The target is a translation elongation factor-like protein.

Target sequence: MAEKEKIEGKPIGKVTHYFGNIEVAVIKLTDKLKAGDTIRIIGGETDFNQVVDSMEVEHQKIKEAKKGDSVGLKVSQKVREDYKVFKV

Starting minibinder sequence: MSVLEAAKEEIKREVKREVPGVPDERIEDMFDYDVFMGDGGEFLRAIQSGDKEAIRRFFPSVLSRILEELREQQ

The two are predicted to dock like this:
Amino acid sequence: MAEKEKIEGKPIGKVTHYFGNIEVAVIKLTDKLKAGDTIRIIGGETDFNQVVDSMEVEHQKIKEAKKGDSVGLKVSQKVREDYKVFKV
Amino acid sequence: MSVLEAAKEEIKREVKREVPGVPDERIEDMFDYDVFMGDGGEFLRAIQSGDKEAIRRFFPSVLSRILEELREQQ
């Protein structure tokens, strides 16, 4: 009974950098994103969902980010540049 | 000459005093992340220009952000 998740979701950005020792991804947004949203990150062999707990834009923790922002957020798996990000 | 390196070393020294045992590479990533995400930020501009007074003025906020993140692991 694997639930068929809506894994396609709406595209909201892509990974532009990853800091592996702190597990933070930088994501350039093409649509809005809020704390509490669930995202899916896909690239190469990587495909996972996670809830956005907190984000940073320009050195400030924020609860809402908009199109065009580059946000930093902790991710549960290693990611690489150009991985795609969807809001599910 | 290496204003960026000097700032990073001072940050590491201060962080280790507060949270001994944190790996250097983790502190370095925290520092690099803060600088990288600071496009248009005063600290990034100060580092890029080599302006030691400006770096010293904004250094406490960089240190505080790193320490806050580390304390939240508790």

All structures and outcomes here are computed predictions of the interface, and none has been checked by experiment.

Round 1 makes the substitution E69P, which is predicted to be severely damaging. Glu69, in the binder's fourth helix, forms a salt bridge with target Lys61, and the variant cannot be placed reliably on the target. Proline removes the charge and also interrupts helical hydrogen bonding, so the harm may come from a distorted helix. The starting design remains the running best.

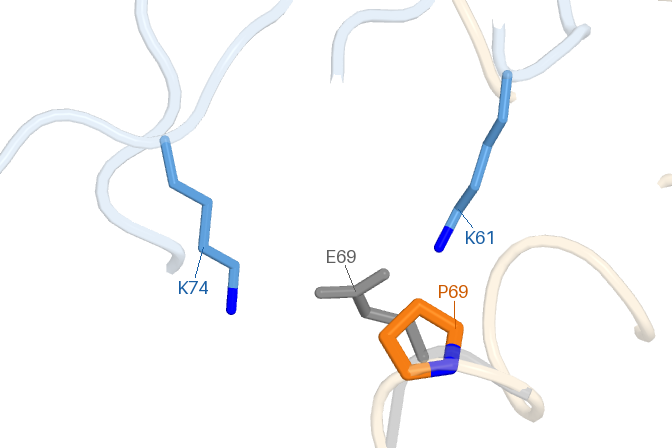
E69P overlaid on the earlier pose, with the old side chain in gray, the new one in orange, and target Lys61 and Lys74 in blue. Each close-up shows one of several predicted models, with close polar atoms joined by dashes; the text follows the consensus of the predictions, so the two can differ.

Round 2 tries Y33N/F36L in the second helix, a pair predicted to be highly damaging. Binder Tyr33 lies against target Phe19, Ile22, Val24, Val26 and Gly72 and hydrogen bonds to Glu56, while binder Phe36 meets target His17, Phe19 and Val26. With both rings gone, no dependable binding mode emerges. The smaller side chains probably cover this largely nonpolar patch poorly, though their separate effects are unknown.

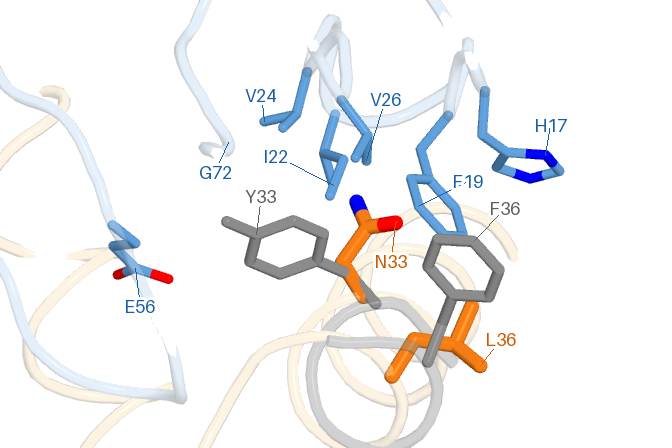
Y33N/F36L overlaid on the earlier pose, among target His17, Phe19, Ile22, Val24, Val26 and Glu56.

In round 3, D29P is predicted to be strongly damaging. Asp29, in the binder's second helix, rests against target Phe19, Asn21 and Ile22 and hydrogen bonds to both the backbone and side chain of Asn21. The variant's position on the target is uncertain. Proline cannot reproduce those side-chain bonds to the target loop, and it may also bend the helix.

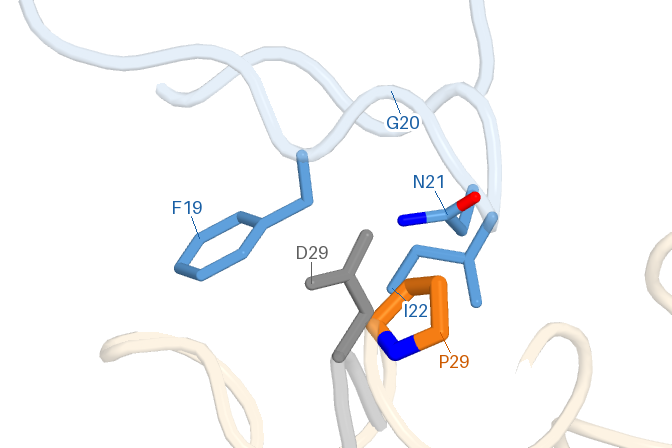
D29P overlaid on the earlier pose, beside target Phe19, Gly20, Asn21 and Ile22.

Round 4 combines D32M/E69K, and the change is predicted to be advantageous. In the binder's second helix, Asp32 only grazes target Phe19, whereas Met32 settles against the ring, a natural partner for a flexible nonpolar side chain. Reversing the charge at binder position 69 trades the salt bridge with target Lys61 for one with Glu56.

Elsewhere, binder Arg26 gains a hydrogen bond to the backbone of target Asn21 and contact with Ile22, while binder Asp34 loses a backbone hydrogen bond with target His59. This round cannot divide the credit between the substitutions. Both are carried forward in the new running best.

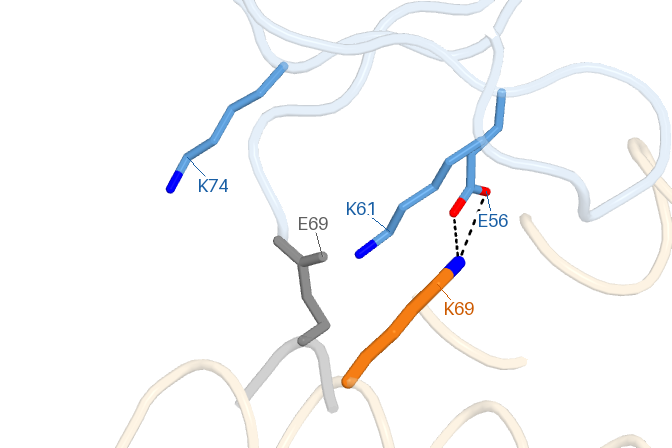
E69K with target Glu56, Lys61 and Lys74.

M37R, in round 5, is predicted to be very damaging. Met37, at the end of the binder's second helix, contacts target Val26 and Val71, and the arginine variant has no convincing placement. A likely reason is that these valines offer nothing to compensate a charge drawn out of water.

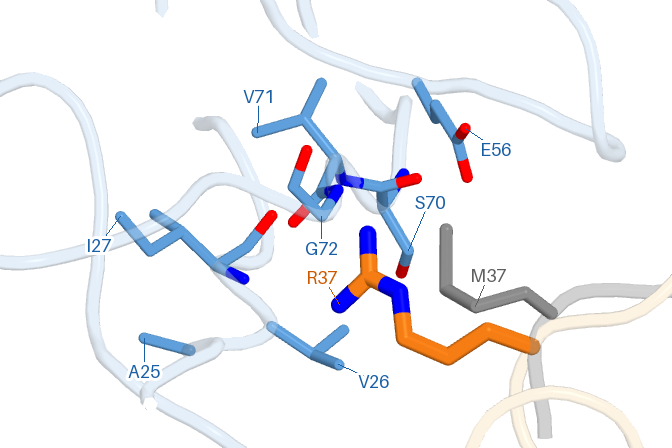
M37R overlaid on the earlier pose, near target Val26, Glu56, Ser70 and Val71.

For round 6 the pair is D34L/R65E, predicted to be damaging. Leu34 in the binder's second helix still leans on target His59, as Asp34 does. In the fourth helix, however, binder Arg65 both lies against His59 and hydrogen bonds to it, and Glu65 hardly reaches it. That loss is a plausible cause, but a cost from the leucine cannot be excluded.

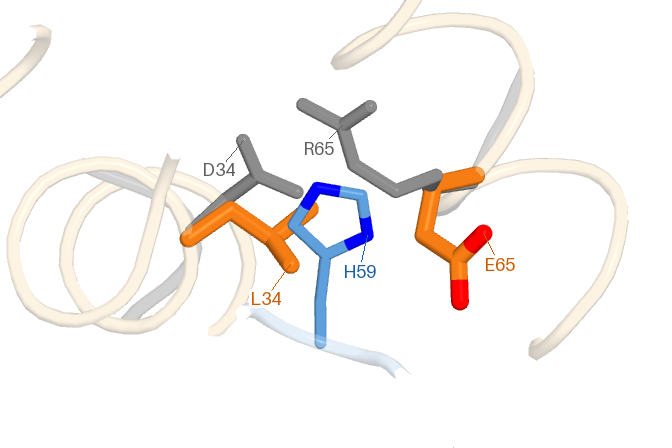
D34L/R65E around target His59.

Round 7 tests D29N, which is predicted to be severely damaging. In the running best, binder Asp29 hydrogen bonds to the backbone of target Gly20 and Asn21 and to the Asn21 side chain. Asparagine is nearly the same size, yet it yields no reliable complex. This suggests that the loop needs the carboxylate itself, whose charged oxygens are well suited to accepting hydrogen bonds from backbone amides.

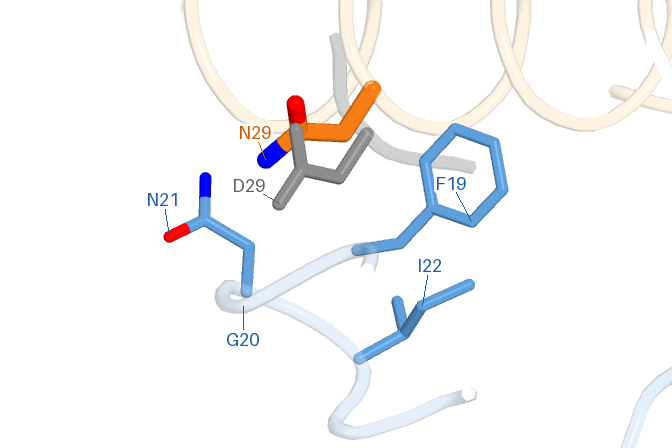
D29N beside target Phe19, Gly20, Asn21 and Ile22.

The round 8 substitutions, Y33F/K69R, are predicted to be damaging. Binder Phe33 keeps the tyrosine's nonpolar contacts and touches target Glu56, but has no hydroxyl to hydrogen bond with it. Binder Arg69 preserves the salt bridge to that glutamate, and binder Asp34 gains a hydrogen bond to target His59. The missing hydroxyl is the most evident explanation, although neither substitution is tested alone.

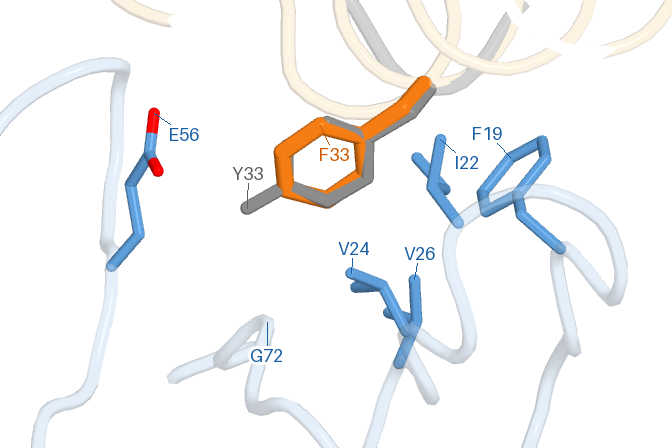
Y33F among target Phe19, Ile22, Val24, Val26, Glu56 and Gly72.

Round 9 brings E25T/D29Y, predicted to be highly damaging. Binder Glu25, a helical turn before Asp29, touches target Asn21, so both substitutions alter residues facing the same loop. The variant cannot be positioned with confidence. Judging from D29N, losing the aspartate could be enough, and the bulky ring may add crowding. The effect of Thr25 is unresolved.

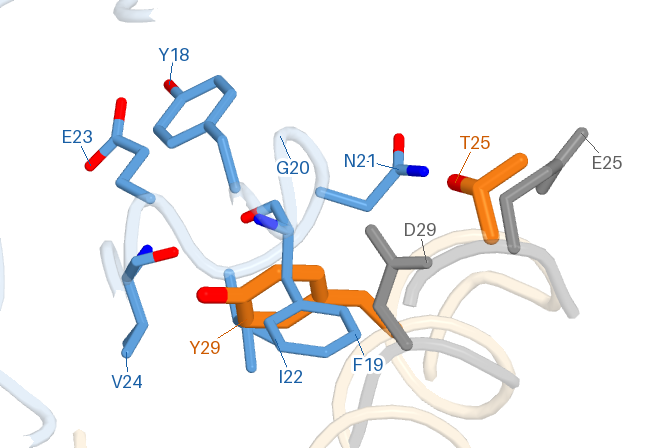
E25T/D29Y overlaid on the earlier pose, along the target stretch from Tyr18 to Val24.

In round 10, E72Q is predicted to be tolerated, with essentially no change. Glu72, near the end of the binder's fourth helix, only brushes target Lys61 in the running best, and glutamine does likewise. Charge seems to matter little at so marginal a contact. The running best keeps Glu72.

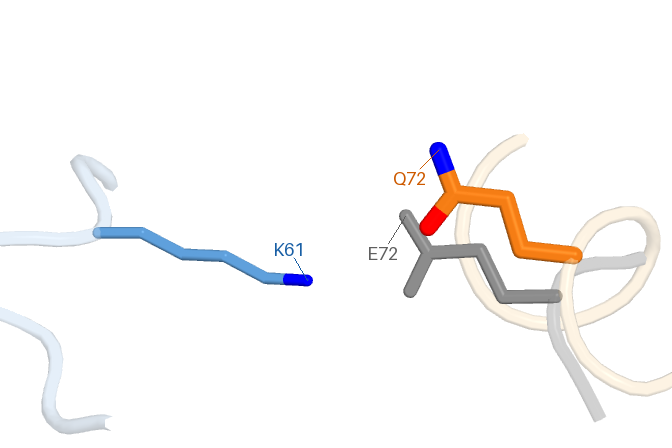
E72Q near target Lys61.

D29L/M30Q follows in round 11 and is predicted to be strongly damaging. Binder Met30 has only a glancing contact with target Ile22, whereas binder Asp29 makes hydrogen bonds to the loop that a leucine side chain cannot. No trustworthy arrangement of the complex results. Position 29 is the likelier cause, given the single substitutions there.

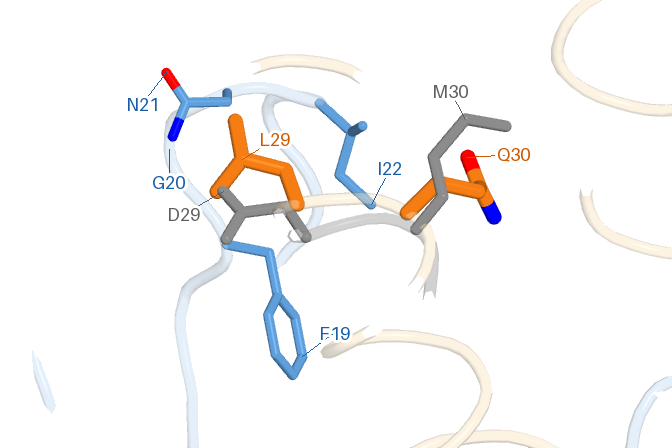
D29L/M30Q overlaid on the earlier pose, beside target Phe19, Gly20, Asn21 and Ile22.

Round 12 makes R26K in the second helix, and it is predicted to be advantageous. Binder Lys26 stays against target Ile22 but gives up the arginine's hydrogen bond to the Asn21 backbone. Farther along, binder loop residue Asp39 gains a backbone hydrogen bond with target Glu58. The local contacts do not explain the improvement, though a small shift in how the binder sits might. Lys26 joins the running best.

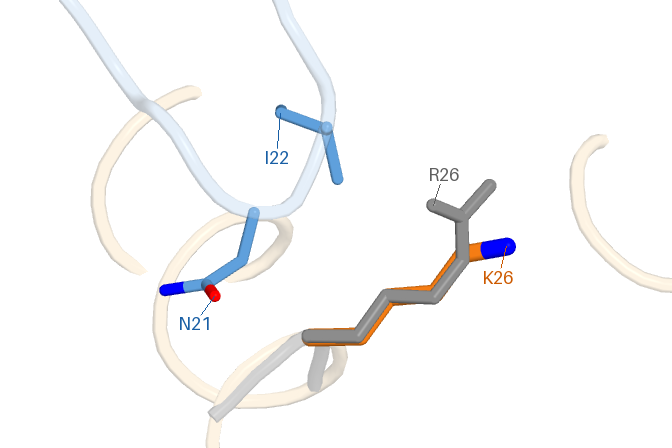
R26K with target Asn21 and Ile22.

In round 13, F36E is predicted to be advantageous. By this stage binder Phe36 rests only on target Phe19. Glu36 keeps that contact, reaches target His17 and hydrogen bonds to it. Glutamate may suit this mixed surface because its methylene groups can lie against a ring while its carboxylate engages the histidine. Binder Asp34 also gains a hydrogen bond to target His59, and binder Gly38 loses its backbone bond with that residue. The running best now includes Glu36.

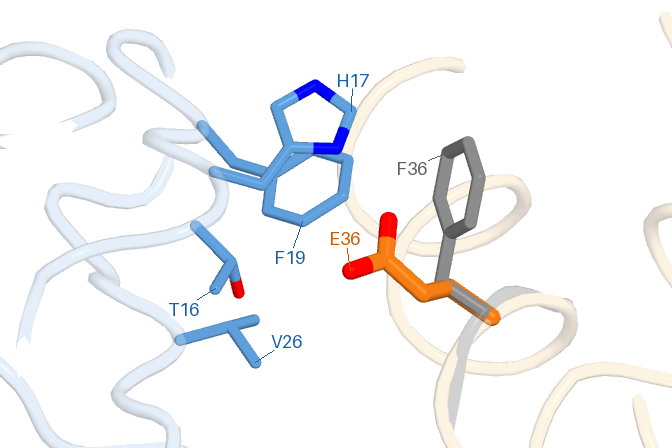
F36E with target Thr16, His17, Phe19 and Val26.

R65Y, the substitution in round 14, is predicted to be severely damaging. Binder Tyr65 retains the arginine's contact with target His59 and adds a hydrogen bond to Glu56. Meanwhile, binder Glu36 loses contact with target Phe19, and the backbone bond between binder Asp39 and target Glu58 disappears. The rigid ring may nudge the binder out of position, which would explain why a new hydrogen bond accompanies a much poorer interface.

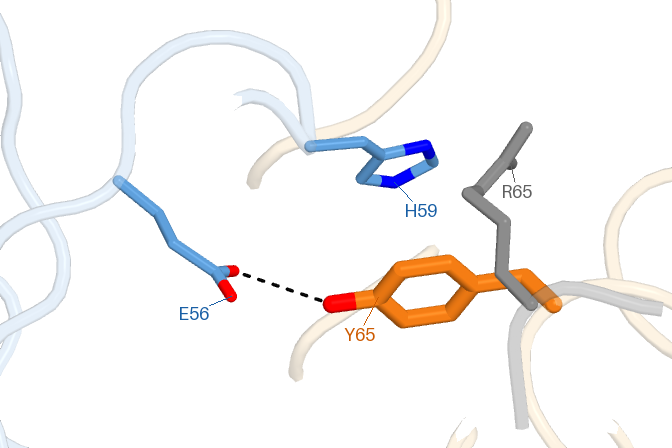
R65Y with target Glu56 and His59.

Round 15 pairs D34E/E36I, and the result is predicted to be damaging. Binder Glu34 still hydrogen bonds to target His59 but no longer lies snugly against it. Binder Ile36 touches target His17 without a hydrogen bond and loses Phe19. New contacts from binder Met30 to target Ile22 and from binder Met37 to target Ser70 apparently do not compensate. Either substitution could be responsible.

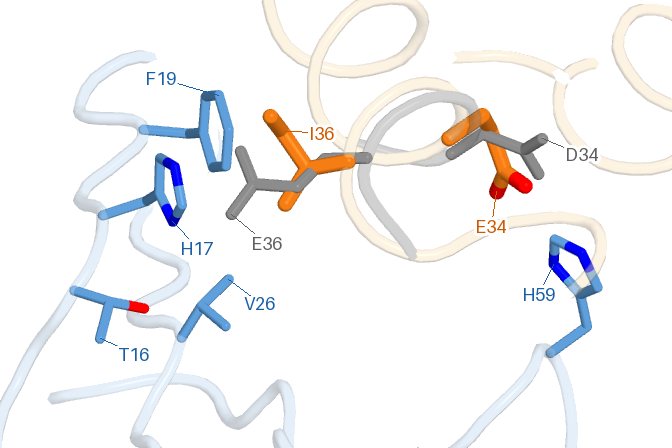
D34E/E36I with target Thr16, His17, Phe19, Val26 and His59.

In round 16, M32D restores the starting residue and is predicted to be damaging. Binder Met32 now only skims target Phe19, and Asp32 actually makes fuller contact, so closeness to the ring does not explain the result. The variant loses the hydrogen bond from binder Asp34 to target His59 and the backbone bond between binder Asp39 and target Glu58. Another carboxylate on an already acidic helix, next to a nonpolar ring, may unsettle the fit. This reversal suggests that methionine contributes to the gain in round 4.

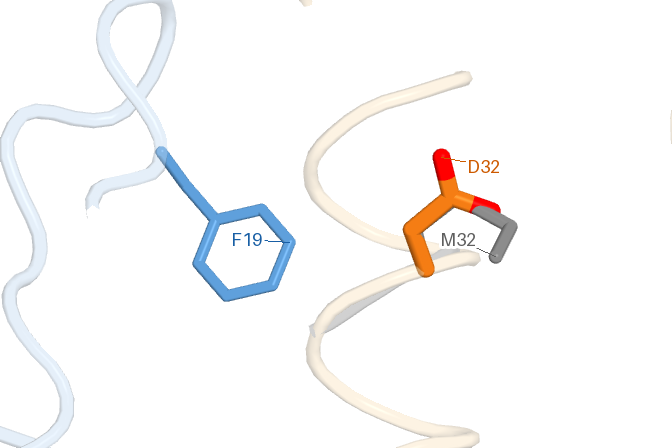
M32D beside target Phe19.

Round 17 tries D29W/K69M, predicted to be very damaging. The pair removes both the carboxylate that bonds to target Gly20 and Asn21 and the positive charge that pairs with target Glu56, and the variant has no reliable placement. Losing binder Asp29 could account for this alone, so the cost of Met69 is unknown. The running best is unchanged.

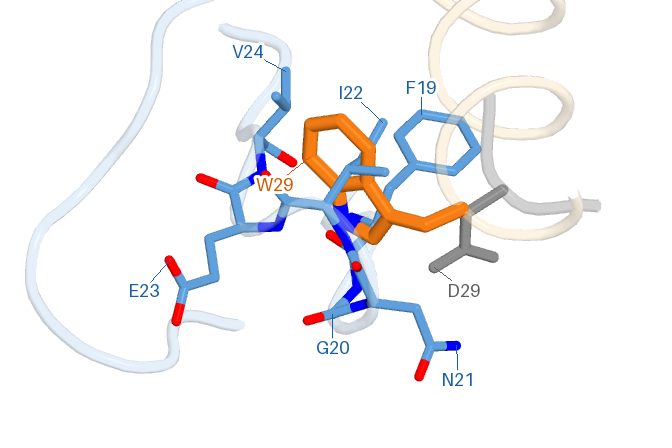
D29W overlaid on the earlier pose, along the target stretch from Phe19 to Val24.

The overall best design carries R26K/D32M/F36E/E69K. Its interface is modelled with confidence and is predicted to be far better than that of the starting design.

Final sequence: MSVLEAAKEEIKREVKREVPGVPDEKIEDMFMYDVEMGDGGEFLRAIQSGDKEAIRRFFPSVLSRILEKLREQQ

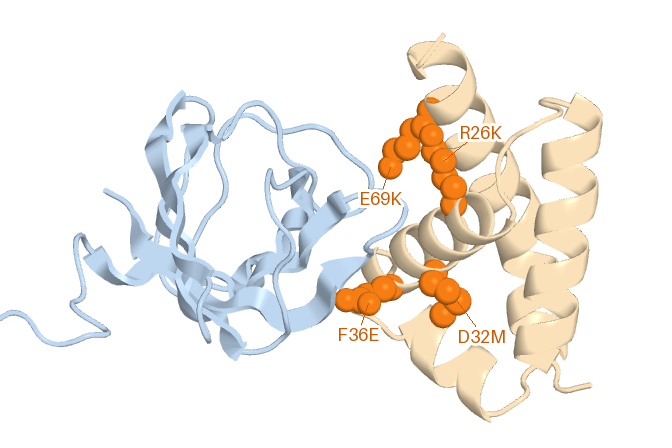
The whole final complex, with the target in pale blue, the binder in pale orange, and the side chains changed by R26K/D32M/F36E/E69K as orange spheres.

The predictions favor a binder whose second helix covers the target's nonpolar strand surface and hydrogen bonds to the polar groups around it. The clearest requirement is aspartate at binder position 29, facing the target loop at Gly20 and Asn21, where even asparagine is severely damaging. Binder position 37 appears to need a nonpolar side chain such as methionine against target Val26 and Val71. Tyrosine is favored at binder position 33, with its ring on the patch around target Phe19 and Val24 and its hydroxyl on Glu56, though that evidence comes from paired substitutions.

Around this core, the predictions prefer lysine to arginine at binder position 26, methionine to aspartate at 32, and glutamate to phenylalanine at 36, where it can bond to target His17. They support keeping binder Asp34 and Arg65 against target His59, and binder Lys69 opposite target Glu56, although the contributions of Asp34 and Lys69 are never isolated. Binder position 72 accepts glutamine when tested, even though Glu72 forms a salt bridge with target Lys61 in the final model. The binder changes that the predictions most disfavor are proline at the helical positions 29 and 69, any tested replacement of Asp29, shrinking Tyr33 and Phe36 together, arginine at 37 and tyrosine at 65.